# Stepwise mutation of a nanobody against a Caballeronia protein required for attachment to host cells

Target sequence: MTAITWVLAADSSRARIFETRGLTLDLQQVEDIRNPAVRAADSTDKDRESFARSVAAFLEESRLRHRFDRLRLAVESSFLDVLDEHLSSETRKLVYEKRSNDASSIDTQDARHARR

Starting nanobody (VHH): QVQLQESGGGLVQAGGSLRLSCAASGRTSNIYIMGWFRQAPGKEREFVATIDWGDGTTYYTDSVKGRFTISRDNAKNTVYLQMNSLKPDDTAVYYCAALLLNLDLYDDKVADDYWGQGTQVTVSS

The predicted pose of the binder on its target:
């Protein structure tokens, strides 16, 4: 009865997935997927698309295994568009919220403030 | 940085009603959930109700179901707790809480929790 919510936080280099049950304040990381092609500040368009397919494939496999009921995307804007193109229709139906994770929120000034 | 300001607490007779409000200010763009917790003297803080900021899905602890209603106004970044049919056992300090997603993928923490200072609710018999 308690819904399992997954939160995907991602950009073109990394995808982290967090789980909660019943909207508690406690988010548990269940997956951390890194783009194997990242060796520079930016991946190539081909590398970004390949990573998006990998993330989408993981989500579909997880859906088929009933690991989550609802999905929230918190994905960097340029990667969000690419990822959305690769989500299966069934996975897309479980997405209840999309929020862009703009690269500007990671800039050096924000990274220097008291992050925990 | 997010600040939470509760209001609406007070003294009420058993069977009465109160409405708590909590306004969030500061960097509120990534609010994931907001909710209410309470702590009576000598007890651990306990969950009361939460609301998903995206789609409005709500959850309640069993002891308040049917009596308390959580709601939100996303434009005002404010969450409300309507408390009806109050009982002396509801006496506590009520805390607003918010969980914000930290979108820095390279930080160990993915979410930060923020808490208000609390508002006293006292239900007399």

The site consists mainly of target β-strands and adjoining loops. It presents an apolar patch (V7, L23, L25 and L27) and several arginines (R14, R16, R70, R72 and R99), and the binder meets it with all three CDRs and part of its framework. Numbering is sequential along each chain and follows no antibody scheme. All mutations are in the binder, and target residues are marked as such. Nothing here is measured: structures and effects on binding are all computed predictions.

## Step 1. Y32K

Y32, in CDR1, rests against target V7, L27 and R72. In the model, Y32K seems to hurt binding, so the starting design remains the running best. Of these partners, lysine keeps only R72. It probably covers the apolar surface less well than a ring, and it places a positive charge beside an arginine.

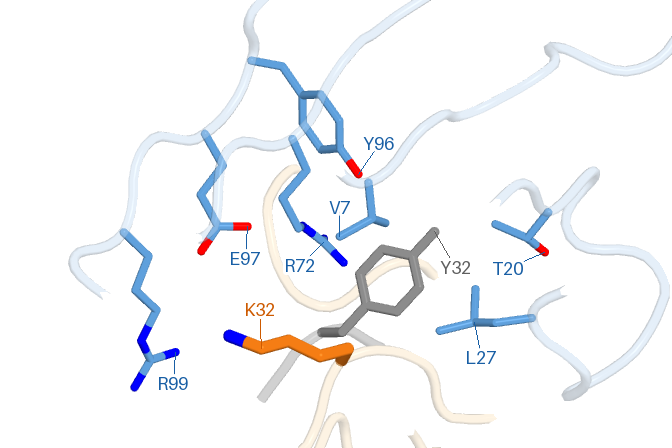
Y32K near target V7, L27 and R72, with the old side chain gray, the new one orange and target residues blue. In every panel, a dashed line is a polar contact in that particular model; the text follows the consensus of the predictions, so the two can differ.

## Step 2. D52N

D52, in CDR2, forms a salt bridge with target R70, hydrogen-bonds to target Y96 and touches target L23. Introduced into this binder, D52N is a large setback for predicted binding and is dropped. The binder can no longer be placed reliably. Because asparagine is similar in size, the lost charge is the likely cause.

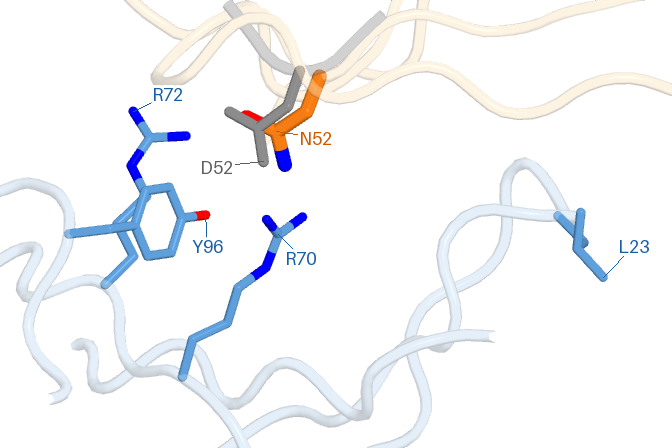
D52N with target L23, R70, R72 and Y96.

## Step 3. R27H/Y106H

R27, in CDR1, grazes target D110, while Y106, in CDR3, lies against target R14. R27H/Y106H produces no net change in computed binding and is not retained. Each histidine only brushes its predecessor's partner, which suggests that neither contact contributes much here.

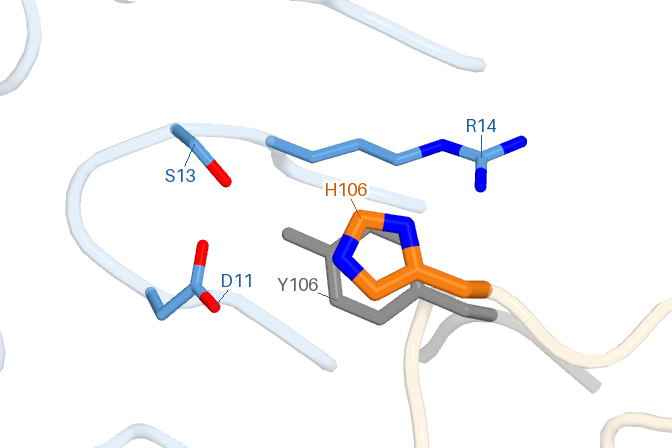
Y106H with target D11, S13 and R14.

## Step 4. D108E

The backbone of D108, in CDR3, hydrogen-bonds to target R16. Versus the running best, D108E is expected to bind about equally well, and aspartate stays. Glutamate makes only marginal contact with that arginine, and binder Y59 leaves target L23. Both losses appear tolerable.

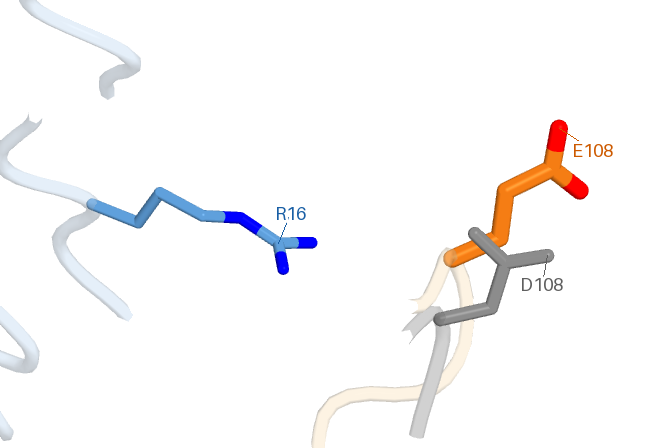
D108E with target R16.

## Step 5. D55W

D55, in CDR2, also pairs with the charge of target R70 and touches target Y96. When D55W is introduced, modelled binding declines, and the mutation is set aside. Tryptophan contacts both residues, but the binder shifts and its T50 loses a hydrogen bond to the target L23 backbone. Packing apparently does not replace the salt bridge.

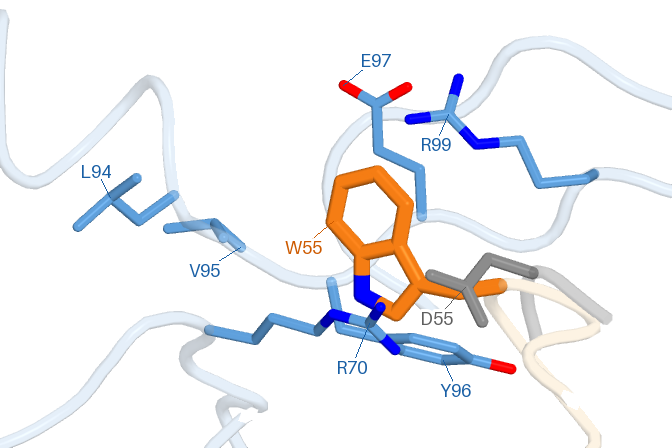
D55W with target R70 and Y96, the old binder overlaid on the new pose.

## Step 6. L103M

L103, in CDR3, sits against target N101. With L103M, predicted affinity is roughly maintained, and the running best is unchanged. Methionine also reaches target I106, while binder D52 and L101 lose contact with target L23 and R72, respectively. These changes may cancel, or may each matter little.

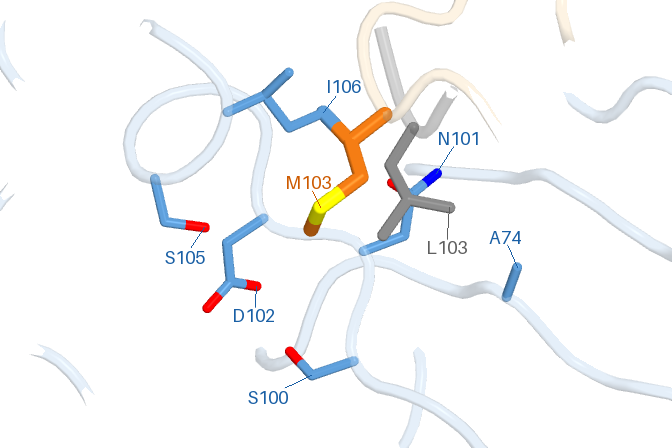
L103M with target S100, N101 and I106.

## Step 7. S29Y/L105I

S29, in CDR1, makes a backbone hydrogen bond to target R99. L105, in CDR3, covers target A9, A10, D11 and R16, with backbone bonds to target R14 and R16. S29Y/L105I seems to help binding in the model and becomes the running best.

Y29 keeps its backbone bond and adds packing against target R99. I105 now leans on target R14 in place of R16, retaining the backbone bond only to the latter, and binder Y106 gains contact with target D11. Extra packing may explain the gain, but neither mutation can be credited alone.

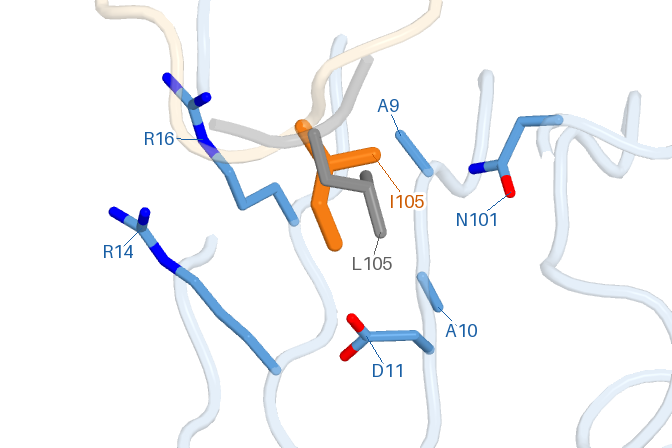
L105I with target A9, A10, D11, R14 and R16.

## Step 8. T57L

T57, in CDR2, touches target L23 and R70 and hydrogen-bonds to the arginine. T57L is a large improvement for predicted binding and is carried forward. Leucine keeps both neighbours without the hydrogen bond. An apolar side chain probably better suits target L23 and the aliphatic stem of R70, whose charge is already met by binder D52 and D55.

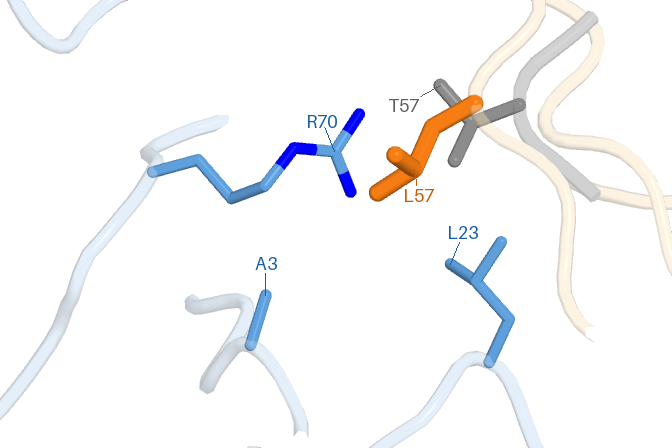
T57L with target A3, L23 and R70.

## Step 9. L57W

L57 now lies against target L23 and R70. Introduced into the running best, L57W produces a large loss in computed binding, so leucine stays. Tryptophan trades target L23 for A3, and binder Y32 and I33 lose target L27 and L23, respectively. The indole may be too bulky, unsettling nearby packing.

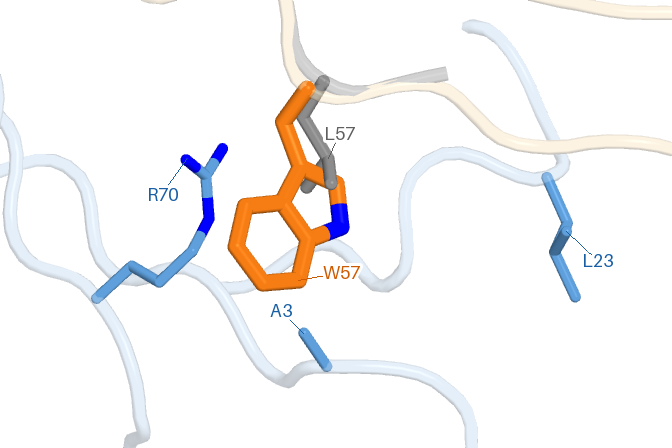
L57W with target A3, L23 and R70.

## Step 10. Y59H

Y59, in CDR2, contacts target T2, G22 and L23 and hydrogen-bonds to the target A3 backbone. Versus the running best, Y59H is predicted to bind worse and is discarded. Histidine loses target T2 and bonds to the target R21 backbone instead, while binder I33 leaves target L23 and L25. Tyrosine's longer reach may help seat the binder.

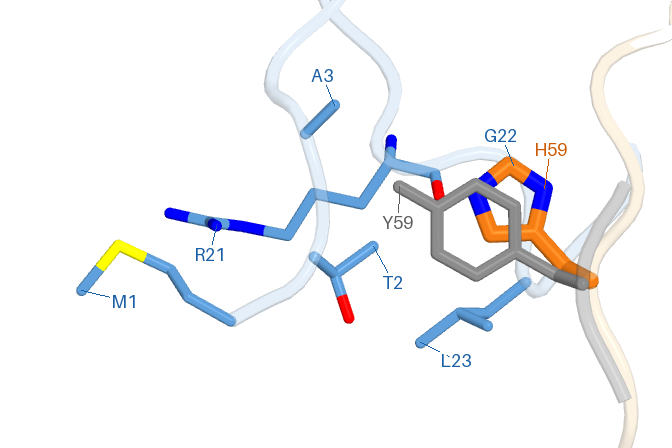
Y59H with target T2, A3, R21, G22 and L23.

## Step 11. D52G/A97E

D52 engages target L23, R70 and Y96, whereas A97, in CDR3, scarcely reaches target L25. When D52G/A97E is introduced, modelled binding declines, and neither mutation is kept. The binder docks differently, with G52 skimming target T24 and E97 forming a salt bridge to target R112. Losing the aspartate is a plausible cause, as in step 2, but the two effects cannot be separated.

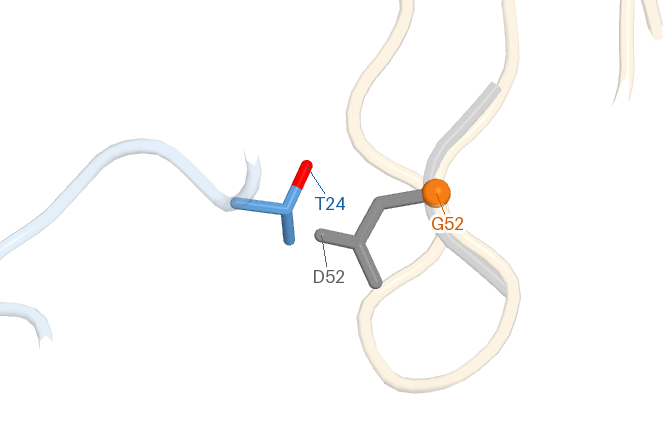
D52G with target T24, the old binder overlaid on the new pose.

## Step 12. L57F

L57 spans target L23 and R70. With L57F, predicted affinity worsens, and leucine is retained. Like tryptophan, phenylalanine exchanges target L23 for A3, and here binder Y59 loses its bond to the target A3 backbone. The space seems to fit leucine better than an aromatic ring.

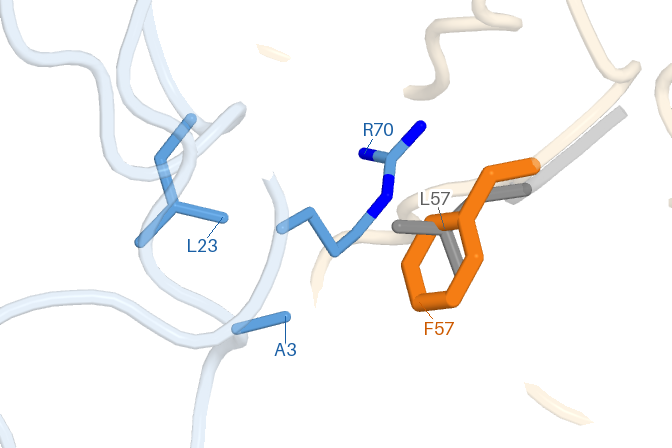
L57F with target A3, L23 and R70.

## Step 13. Y32F

Y32 still contacts target V7, L27 and R72. Y32F seems to help computed binding and joins the running best. Phenylalanine keeps those partners and adds target T5 and T20. Without the hydroxyl, the ring probably settles more closely onto the strands.

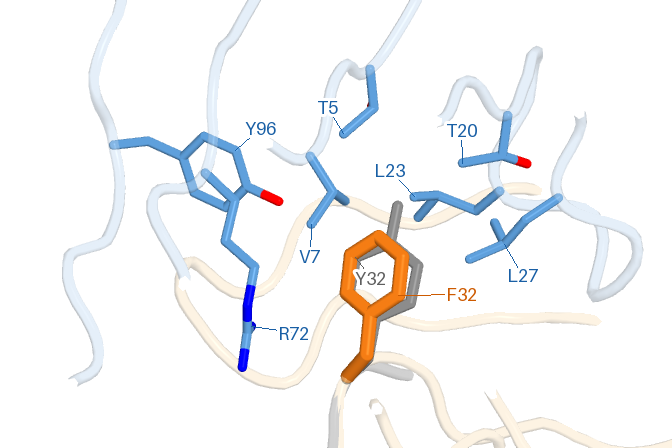
Y32F with target T5, V7, T20, L27 and R72.

## Step 14. D55V

D55 holds its salt bridge to target R70, next to target Y96. D55V is a large setback for predicted binding and is dropped. Valine touches only the tyrosine, which points to the lost arginine interaction as the cause.

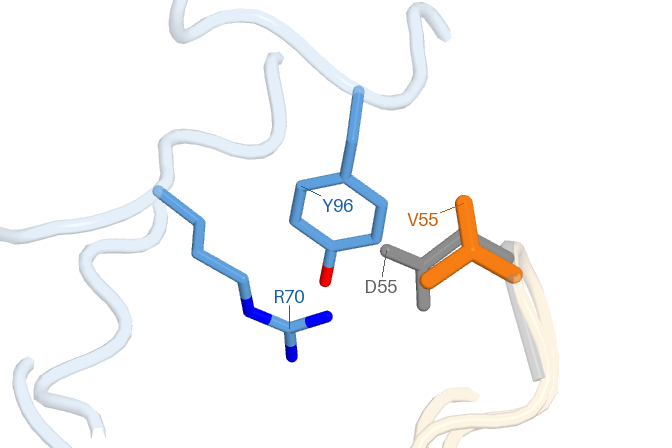
D55V with target R70 and Y96.

## Step 15. D55E

D55E lengthens the acid that contacts target R70 and Y96. It produces a loss in modelled binding, so aspartate stays. Glutamate preserves both the salt bridge and the packing, leaving the result unexplained by contacts. Its added length and flexibility may carry a cost.

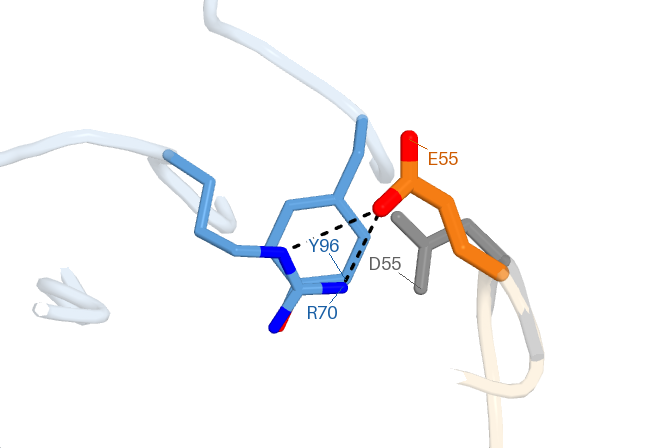
D55E with target R70 and Y96.

## Step 16. L103H

L103 now touches target N101 and I106. Versus the running best, L103H is expected to bind about equally well and is not adopted. Histidine keeps only target I106. Together with step 6, this suggests a tolerant position.

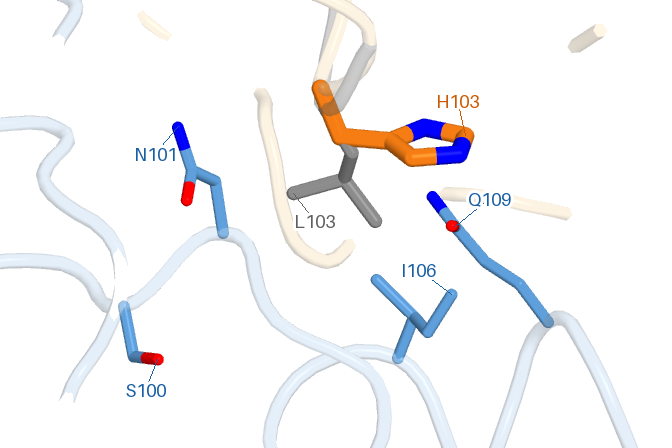
L103H with target S100, N101 and I106.

## Step 17. Y29G

Besides its backbone bond to target R99, Y29 rests on target R99 and I106 and hydrogen-bonds to target S100. When Y29G is introduced, predicted binding declines, and tyrosine is kept. Glycine retains only the backbone bond, and binder I31 and I33 also lose contacts. The side chain appears useful, although glycine may also loosen CDR1.

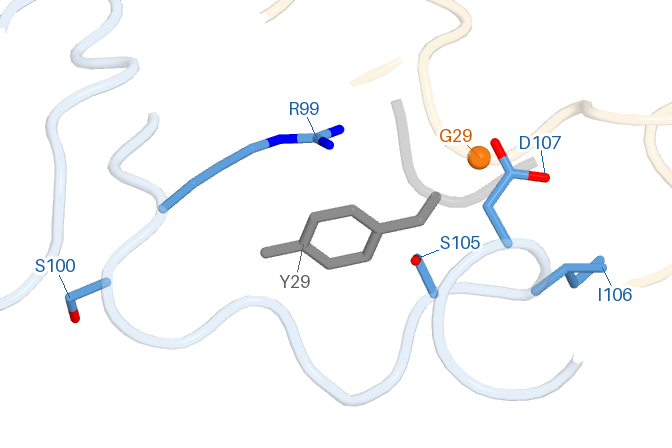
Y29G with target R99, S100 and I106.

## Step 18. F32M

F32 covers target T5, V7, T20, L27 and R72. With F32M, computed affinity worsens, and phenylalanine remains. Methionine reaches only target V7 and R72. Hydrophobicity alone seems insufficient, since this flexible chain, like lysine, covers less than a flat ring.

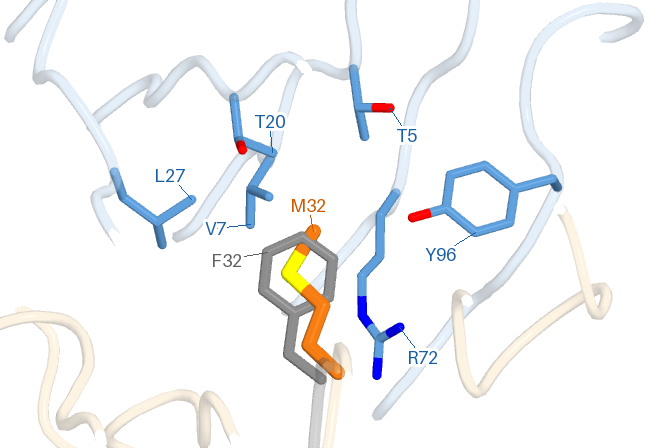
F32M with target T5, V7, T20, L27 and R72.

## Final design

The overall best design is S29Y/Y32F/T57L/L105I. It is predicted to bind far better than the starting nanobody, and its interface is modelled with confidence.

Final sequence: QVQLQESGGGLVQAGGSLRLSCAASGRTYNIFIMGWFRQAPGKEREFVATIDWGDGLTYYTDSVKGRFTISRDNAKNTVYLQMNSLKPDDTAVYYCAALLLNLDIYDDKVADDYWGQGTQVTVSS

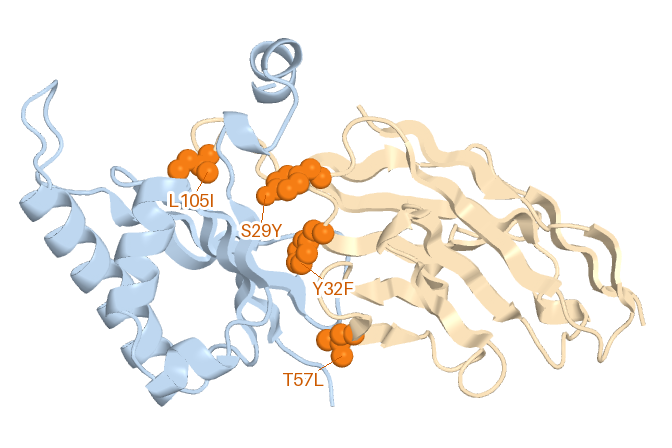
The final complex, with the target pale blue, the binder pale orange and side chains that differ from the start as orange spheres.

## What the target wants from a binder

Around target R70 and L23, the predictions favor short acids beside aliphatic packing: aspartates at binder positions 52 and 55, with leucine at 57. They favor phenylalanine at 32 over target V7 and L27, tyrosine at 59 reaching the target's N-terminus, and tyrosine at 29 against target R99. Isoleucine at 105 is supported only in combination with Y29. Positions 27, 103, 106 and 108 tolerate the mutations tried, without predicted gain.

The predictions argue against removing the charge at 52 or 55, lengthening the acid at 55, replacing leucine 57 with an aromatic, putting a flexible chain at 32, or shrinking the tyrosines at 29 and 59. Many unfavorable mutations also pull binder I33 away from target L23, so packing on that loop appears worth preserving.